Nanobody design against the cell wall synthesis protein Wag31

The target was Wag31, a cell wall synthesis protein of Actinomycetes, in a sequence that may represent just one domain. The site comprised a helix bearing acidic, hydrophobic and basic side chains, together with a short helix and glycine-rich loops nearer the N terminus.

Target sequence: MRDGRDGARGFGGGLTADDIRDVAFGKPPLGRSGYAQDAVDAFLDRIEGEFRSGRFTLTAADIREIAFARPRFGRRGYNEEEVDAFLDLIETEIRRRGGR

Starting nanobody (VHH) sequence: QVQLVESGGALVQPGGSLRLSCAASGFTFSIISMRWYRQAPGKEREWVAAINYLDGDTTYEDSVKGRFTISRDDARNTVYLQMNSLKPEDTAVYYCAAVTARLSPGTRRLVFNTHWGQGTQVTVSS

This is the structural model for those sequences.
């Protein structure tokens, strides 16, 4: 079924720690501040560590319930929709690896 | 080029049902998530529902759980939002959004783009 996935990336099995380390998000739409980059980066750094170790203390619910601060004055955030969609991919992968 | 077209918005009575459609065309990159948002007059746009294109998992904002269902029809490149037990507070312009991903050339870095439809008006009123 991997070969039949329309538009799916050819990763062969889902997200890796390297994908989490290397991910890039776009800018927020005009008029939107986005999520604070340091807050998102810190959370993703934690998730990357758990993917590398294979020991998951974060659950799917933790991923769904995370709230990110807004950027500080004069700083640009990450696109909210893209961060949210990536978190959905992470949640799916945690469940696939037998996480809670 | 890339286009999302919402349809199905209407005036309905409280307790009624409505099905919104979002037809996608022109996408050359993988859609990884299709999402519904809504914006009521004077309020910020808020997330309503999402479907993960990798595993089909669906998620919902708390106020719509049990009443709304997001689904997909891959043959028509269309995502639906079935809305049941509609309430006046559901009145809003509903927007479809697609998040796409690709791997950048020469690296495995995920690069995202977000695409929005024009919106369709849903009004729940006596």
């Amino acid at each position: 079924m991997r070969d039949g996935r329309d538009g799916a990336r050819g990763f062969g099995g889902g997200l890796t720690a390297d994908d989490i380390r290397d991910v890039a998000f776009g800018k927020p739409p005009l008029g939107r501040s986005g999520y604070a980059q340091d807050a998102v980066d810190a959370f993703l750094d934690r998730i990357e560590g758990e993917f590398r170790s294979g020991r998951f203390t974060l659950t799917a619910a933790d991923i769904r319930e995370i709230a990110f601060a807004r950027p500080r004055f004069g700083r640009r955030g990450y696109n909210e929709e893209e961060v949210d969609a990536f978190l959905d991919l992470i949640e799916t992968e945690i469940r696939r690896r037998g996480g809670r | 080029q890339v286009q999302l077209v919402e349809s199905g918005g209407a005036l309905v009575q409280p307790g009624g049902s409505l099905r919104l459609s979002c037809a996608a065309s022109g996408f050359t990159f993988s859609i990884i998530s299709m999402r519904w948002y809504r914006q009521a007059p004077g309020k910020e746009r808020e997330w309503v529902a999402a479907i993960n294109y990798l595993d089909g998992d669906t998620t919902y904002e708390d106020s719509v759980k049990g009443r709304f269902t997001i689904s997909r029809d891959d043959a028509r490149n269309t995502v639906y939002l079935q809305m049941n037990s509609l309430k006046p507070e559901d009145t809003a312009v509903y927007y479809c959004a697609a998040v796409t991903a690709r791997l950048s050339p020469g690296t495995r870095r995920l690069v995202f783009n977000t695409h929005w439809g024009q919106g369709t008006q849903v009004t729940v009123s006596s």

All structures and changes in binding described here were predicted, not measured. Numbering is sequential along each chain and follows no antibody scheme. Each candidate added mutations to the best binder so far, the incumbent, and was compared with it.

Candidate 1. With isoleucine 32 to methionine in CDR1 and aspartate 57 to tryptophan in CDR2, the variant lost to the incumbent on predicted affinity. Ile32 had rested against target Leu89, while Asp57 had formed a salt bridge with target Arg95, close to the like-charged target Glu91. No reliable pose emerged, but tryptophan would forfeit that bridge along with any repulsion.

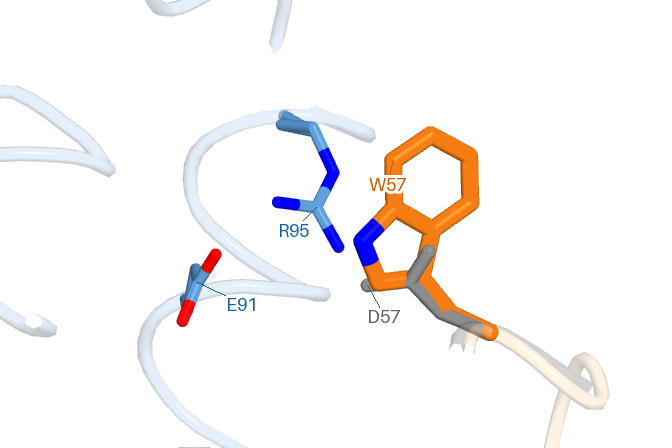
Aspartate 57 to tryptophan, overlaid on the earlier pose near target Glu91 and Arg95, with the old side chain gray, the new one orange and target residues blue. In every panel, a dashed line is a polar contact in that particular model; a bond that most other predictions lack is treated as absent in the text.

Candidate 2. Arginine 35 to tryptophan in CDR1 with phenylalanine 112 to histidine in CDR3 performed far worse than the incumbent in the prediction. Arg35 had paired with target Asp88, and Phe112 had nestled among target Val23, Phe25, Glu82 and Phe86. The new pose was uncertain; a lost charge pair and a polar ring in a largely hydrophobic patch were both plausible costs.

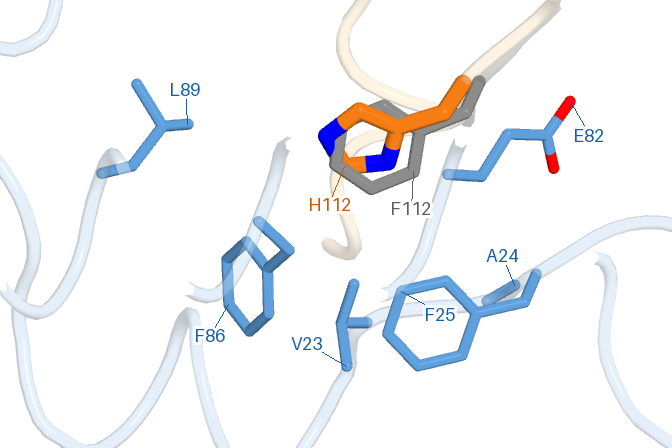
Phenylalanine 112 to histidine, overlaid on the earlier pose near target Val23, Phe25 and Phe86.

Candidate 3. Under serine 30 to asparagine and serine 33 to methionine, both in CDR1, predicted binding was greatly impaired. Ser30 had only grazed target Gly7, and Ser33 target Ala85 and Asp88. Those faint contacts did not explain the loss, and the variant could not be placed reliably.

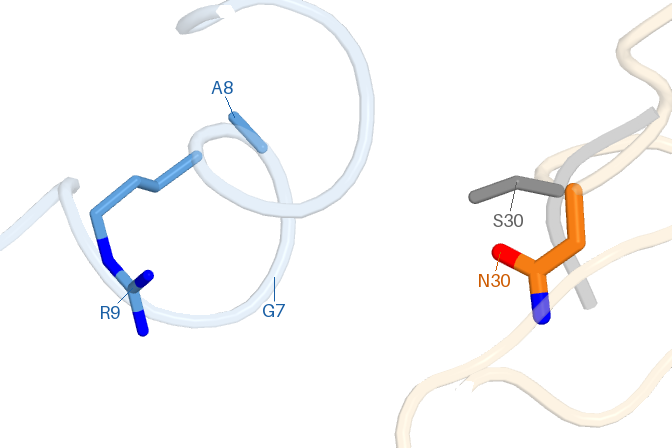
Serine 30 to asparagine, with target Gly7, Ala8 and Arg9.

Candidate 4. With phenylalanine 112 to valine and asparagine 113 to glutamate in CDR3, the binder's modelled hold was weaker. The pose was unresolved. Valine may have underfilled the hydrophobic patch, and glutamate may have repelled target Glu82, which Asn113 had brushed.

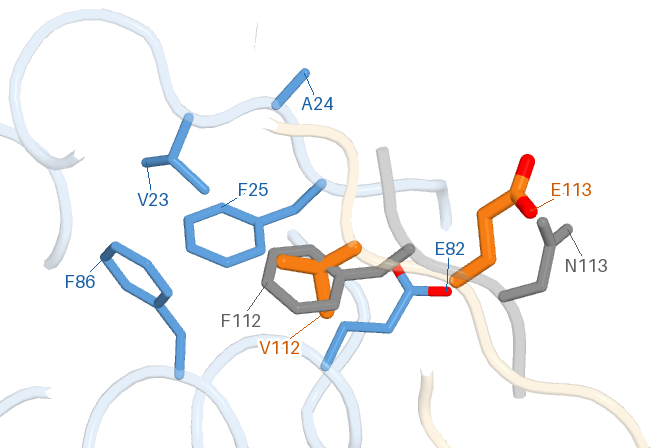
Phenylalanine 112 to valine and asparagine 113 to glutamate, with target Phe25, Glu82 and Phe86.

Candidate 5. Serine 30 to aspartate in CDR1 with aspartate 55 to glutamate in CDR2 beat the incumbent on predicted affinity. Asp55 had hydrogen-bonded to target Thr92. The longer Glu55 gave up that bond but still lay against the threonine and reached target Arg96 for a salt bridge, a plausible source of the gain. Asp30 made no steady contact. Both mutations were carried forward.

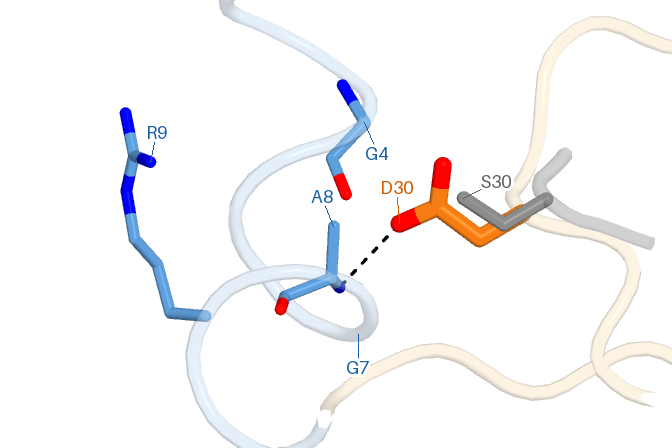
Serine 30 to aspartate, with target Gly7, Ala8 and Arg9.

Candidate 6. Leucine 103 to tryptophan with threonine 114 to alanine, both in CDR3, was predicted to perform far better than the incumbent. Leu103 had lacked a stable partner, whereas the broad tryptophan ring lay against target Arg5 and Asp22. Ala114 lost threonine's side-chain hydrogen bond to target Glu82 but kept the backbone one. Binder Asp30 also gained a hydrogen bond to the backbone of target Gly10. Both mutations were kept, their separate contributions unknown.

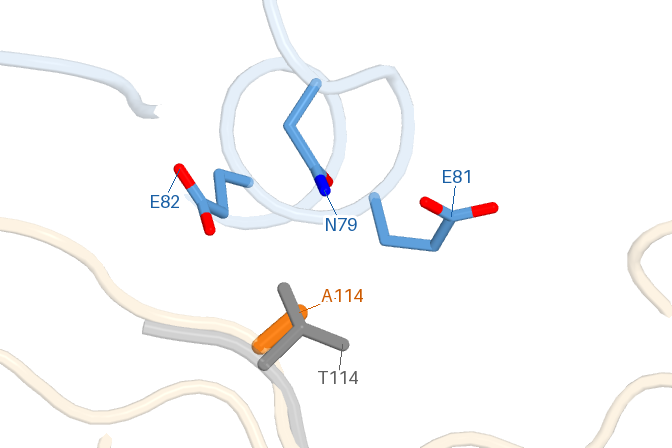
Threonine 114 to alanine, with target Asn79, Glu81 and Glu82.

Candidate 7. Under alanine 50 to histidine and leucine 54 to asparagine in CDR2, computed binding was severely impaired. Ala50 had skimmed target Asp88, and Leu54 had sat among target Phe11, Thr92, Glu93 and Arg96. With no dependable pose, crowding by histidine and the loss of leucine's nonpolar surface both remained possible causes.

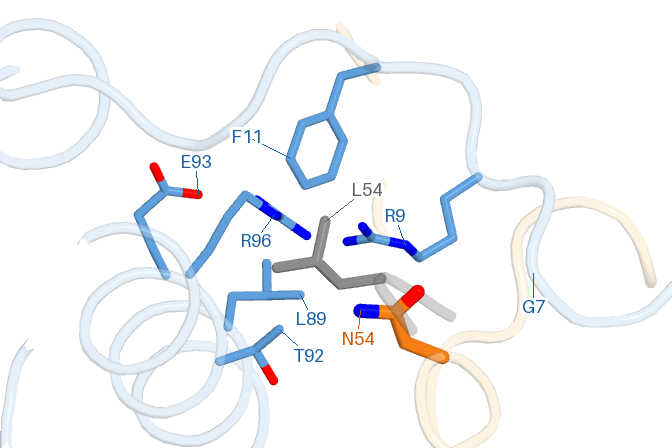
Leucine 54 to asparagine, with target Phe11, Thr92, Glu93 and Arg96.

Candidate 8. With asparagine 52 to threonine in CDR2 and phenylalanine 112 to isoleucine in CDR3, the predicted hold was weaker. Asn52 had contacted target Leu89 and hydrogen-bonded to target Thr92; threonine did neither, and neighboring binder Leu54 lost some packing. Ile112 retained phenylalanine's partners, which pointed to position 52 without isolating it.

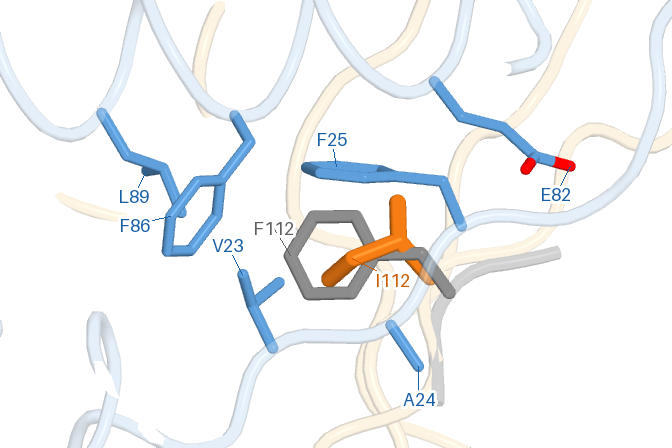
Phenylalanine 112 to isoleucine, with target Val23, Phe25 and Phe86.

Candidate 9. Asparagine 52 to serine in CDR2 with arginine 108 to tyrosine in CDR3 lost heavily to the incumbent on predicted affinity. No trustworthy pose resulted. Serine may have been too short to maintain the bond to target Thr92, while Arg108 had made only glancing contact with target Asp22.

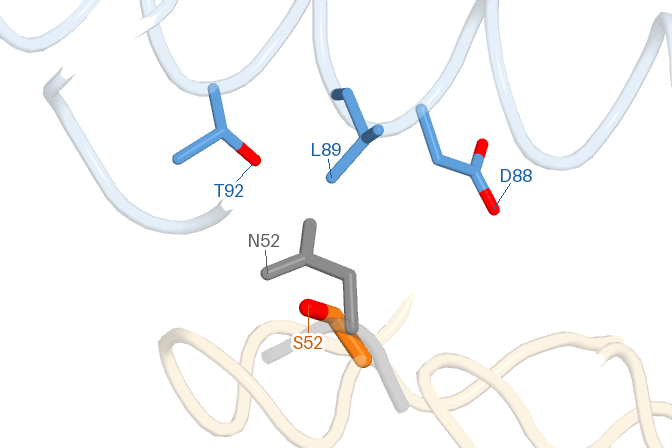
Asparagine 52 to serine, with target Asp88, Leu89 and Thr92.

Candidate 10. Isoleucine 32 to tryptophan in CDR1 with tyrosine 53 to isoleucine in CDR2 performed far worse than the incumbent when modelled. Ile32 had fitted against target Phe11, Ala85 and Leu89, whereas Tyr53 had no consistent partner. Tryptophan may have been too bulky for that space, though the new pose was uncertain.

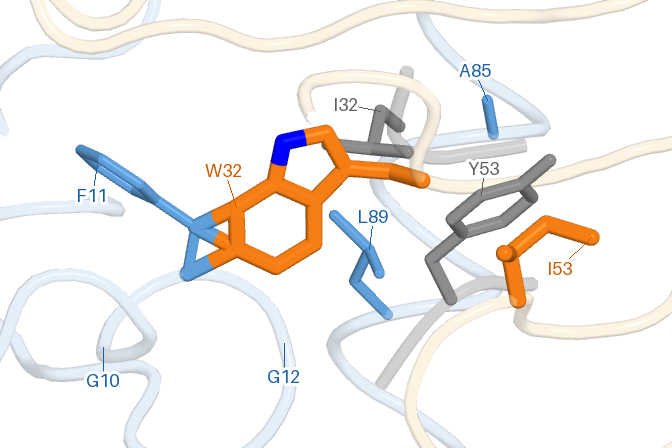
Isoleucine 32 to tryptophan and tyrosine 53 to isoleucine, with target Phe11, Ala85 and Leu89.

Candidate 11. Under tryptophan 103 to glutamine and valine 111 to methionine in CDR3, predicted binding was impaired. Gln103 replaced ring packing with hydrogen bonds to target Asp22 and the Gly7 backbone. Met111 pressed on target Ala24, which valine had only grazed. Binder Ile32 and Val99 lost contacts with target Ala85 and Glu82, respectively, so the new interactions apparently did not repay the lost packing.

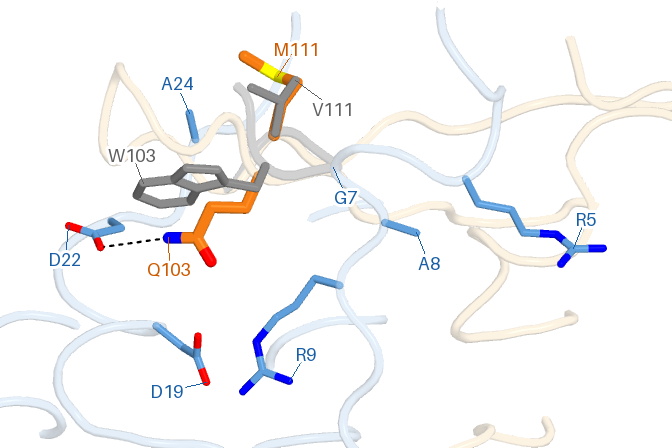
Tryptophan 103 to glutamine and valine 111 to methionine, with target Gly7, Asp22 and Ala24.

Candidate 12. With serine 33 to threonine in CDR1 and alanine 114 to threonine in CDR3, the computed hold was much weaker. Ser33 had lightly touched target Ala85, and Ala114 had sat against target Glu82. Branched side chains may have crowded these spots, but there was no reliable pose to show it.

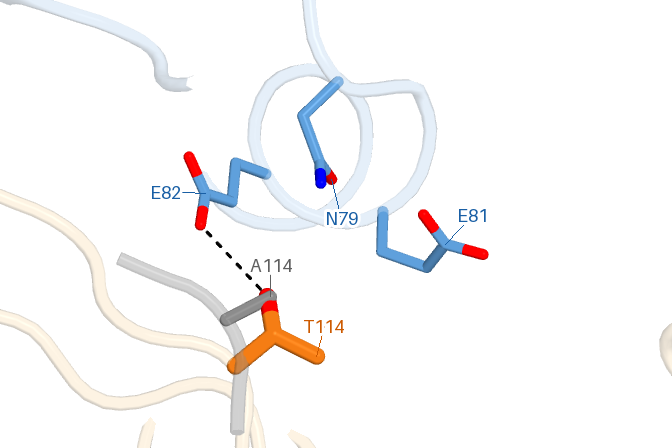
Alanine 114 to threonine, with target Asn79, Glu81 and Glu82.

Candidate 13. Tryptophan 103 to leucine with asparagine 113 to glutamate, both in CDR3, lost to the incumbent by a wide margin on predicted affinity. Leucine gave up the ring's contacts with target Arg5 and Asp22. Glu113 brushed target Glu82 as asparagine had, but now with a like charge. Either change could have contributed.

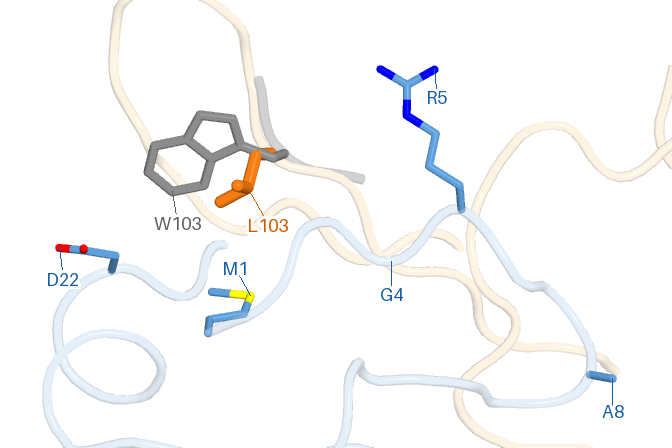
Tryptophan 103 to leucine, with target Arg5, Ala8 and Asp22.

Candidate 14. Aspartate 30 to serine in CDR1 with arginine 108 to glycine in CDR3 was predicted to perform about on par with the incumbent, which stayed. Ser30 lost the hydrogen bond to target Gly10, and position 108 remained marginal beside target Asp22. A new salt bridge from binder Arg102 to target Asp6 and a backbone bond from binder Trp103 to target Gly7 may have compensated.

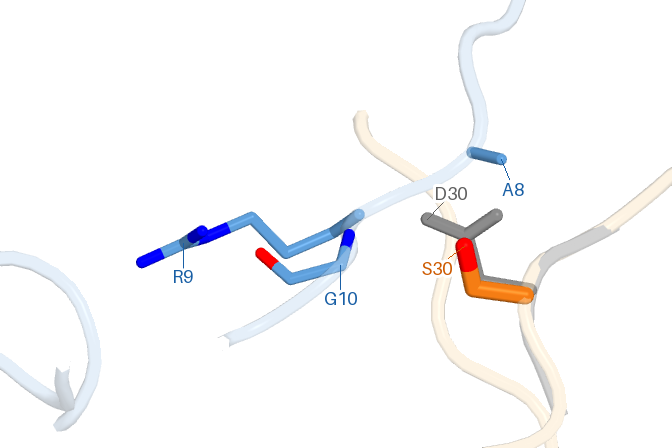
Aspartate 30 to serine, with target Ala8, Arg9 and Gly10.

Candidate 15. Under phenylalanine 29 to serine in CDR1 and phenylalanine 112 to isoleucine in CDR3, predicted binding was improved. Neither residue at 29 touched the target steadily, and Ile112 kept the same partners, including a backbone bond to target Ala24, so these contacts did not explain the gain. It may have been indirect, since binder Arg102 and Trp103 now engaged target Gly7, and binder Arg35 met target Ala85. Both mutations were carried forward.

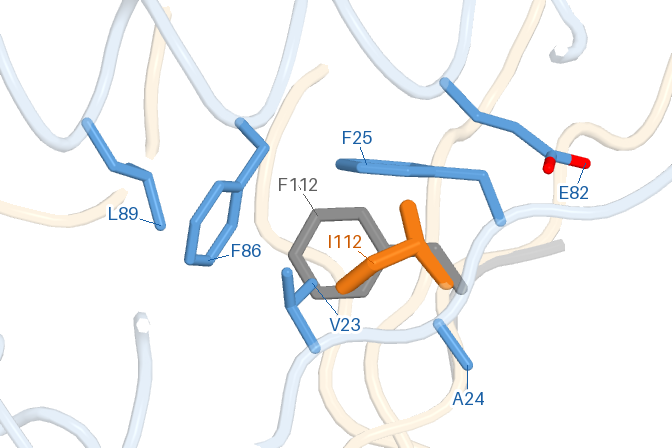
Phenylalanine 112 to isoleucine, with target Val23, Ala24, Phe25 and Phe86.

Candidate 16. With leucine 54 to isoleucine in CDR2 and isoleucine 112 to phenylalanine in CDR3, the modelled hold was far weaker. Ile54 kept target Phe11 and picked up Leu89, but lost the target's Thr92, Glu93 and Arg96. Partners at position 112 were unchanged. Leucine's shape therefore seemed to matter, although the reversion could also have cost something.

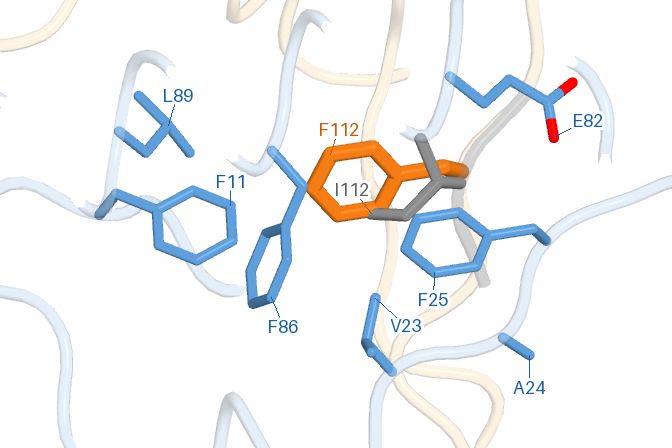
Isoleucine 112 to phenylalanine, with target Val23, Phe25 and Phe86.

Candidate 17. Leucine 54 to glycine in CDR2 with arginine 108 to threonine in CDR3 fell far behind the incumbent on predicted affinity. Glycine, lacking a side chain, kept none of leucine's contacts, a likely cost. Thr108, like arginine, only skimmed the target around Asp22. Binder Asp30 also lost its hydrogen bonds to the backbone of target Arg9 and Gly10.

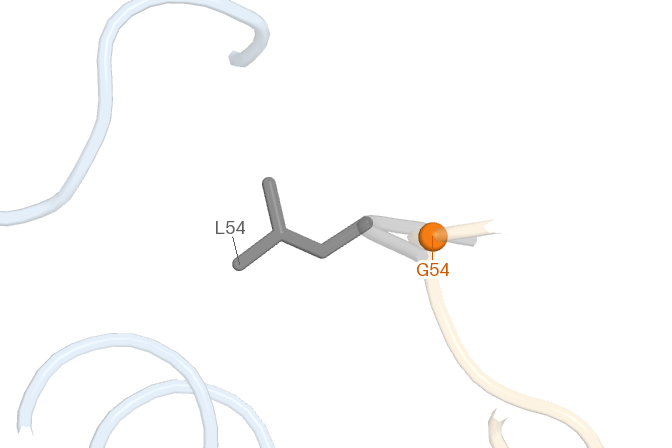
Leucine 54 to glycine, with the old binder overlaid on the new pose and no target residue near enough to draw.

Candidate 18. Aspartate 30 to serine in CDR1 with glutamate 55 to aspartate in CDR2 performed far worse than the incumbent in the prediction. Ser30 let go of the target loop from Ala8 to Phe11. Asp55 regained the hydrogen bond to target Thr92 but lost the salt bridge to target Arg96. Serine had been tolerated in candidate 14, which hinted at position 55, though the background differed.

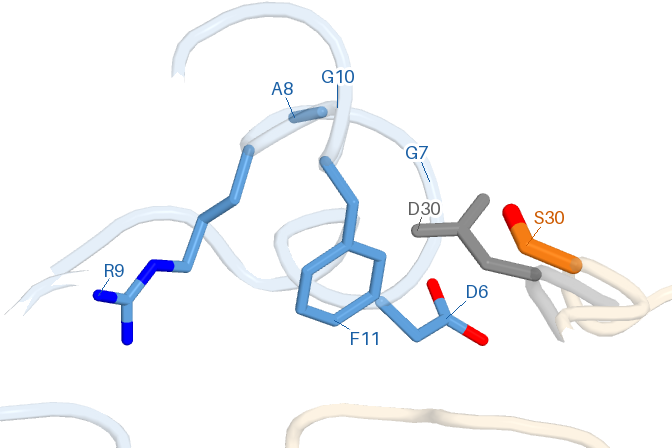
Aspartate 30 to serine, with target Ala8, Arg9, Gly10 and Phe11.

The best design was candidate 15, predicted to bind far better than the start and modelled with a confident interface. Its new residues were Ser29, Asp30, Glu55, Trp103, Ile112 and Ala114.

Final sequence: QVQLVESGGALVQPGGSLRLSCAASGFTSDIISMRWYRQAPGKEREWVAAINYLEGDTTYEDSVKGRFTISRDDARNTVYLQMNSLKPEDTAVYYCAAVTARWSPGTRRLVINAHWGQGTQVTVSS

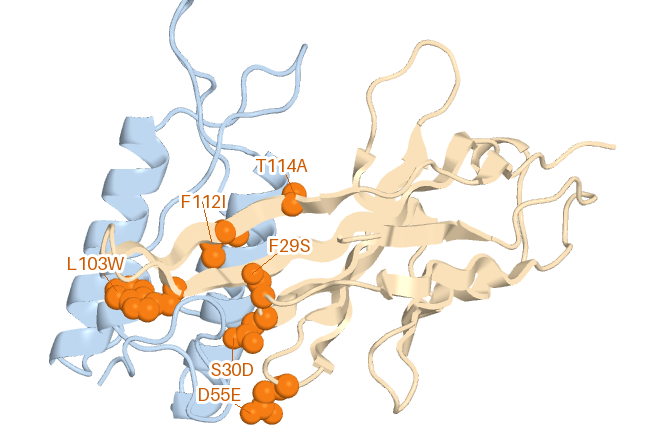
The final complex, with the target pale blue, the binder pale orange and side chains that differ from the start as orange spheres.

Along the target's main helix, the predictions favored complementary charges with enough reach: binder Arg35, Glu55 and Asp57 opposite target Asp88, Arg96 and Arg95, respectively. They also favored binder Asn52 for its hydrogen bond to target Thr92, and medium-sized aliphatic side chains, binder Ile32 and Leu54, where target Phe11 met the helix. Binder Asp30 held the backbone of the adjoining target loop, though it appeared less essential.

In CDR3, the predictions favored a large aromatic residue at 103 against target Asp22, isoleucine at 112 in the patch formed by target Val23, Phe25 and Phe86, and a small residue at 114, with binder Leu110 and Ile112 pairing through their backbones with target Ala24. They disfavored designs with extra bulk at binder positions 32, 33 or 50, replacements for Asn52 or Leu54, histidine or valine at 112, or an acid at 113 beside target Glu82. Because mutations always came in pairs, each of these preferences remained an inference.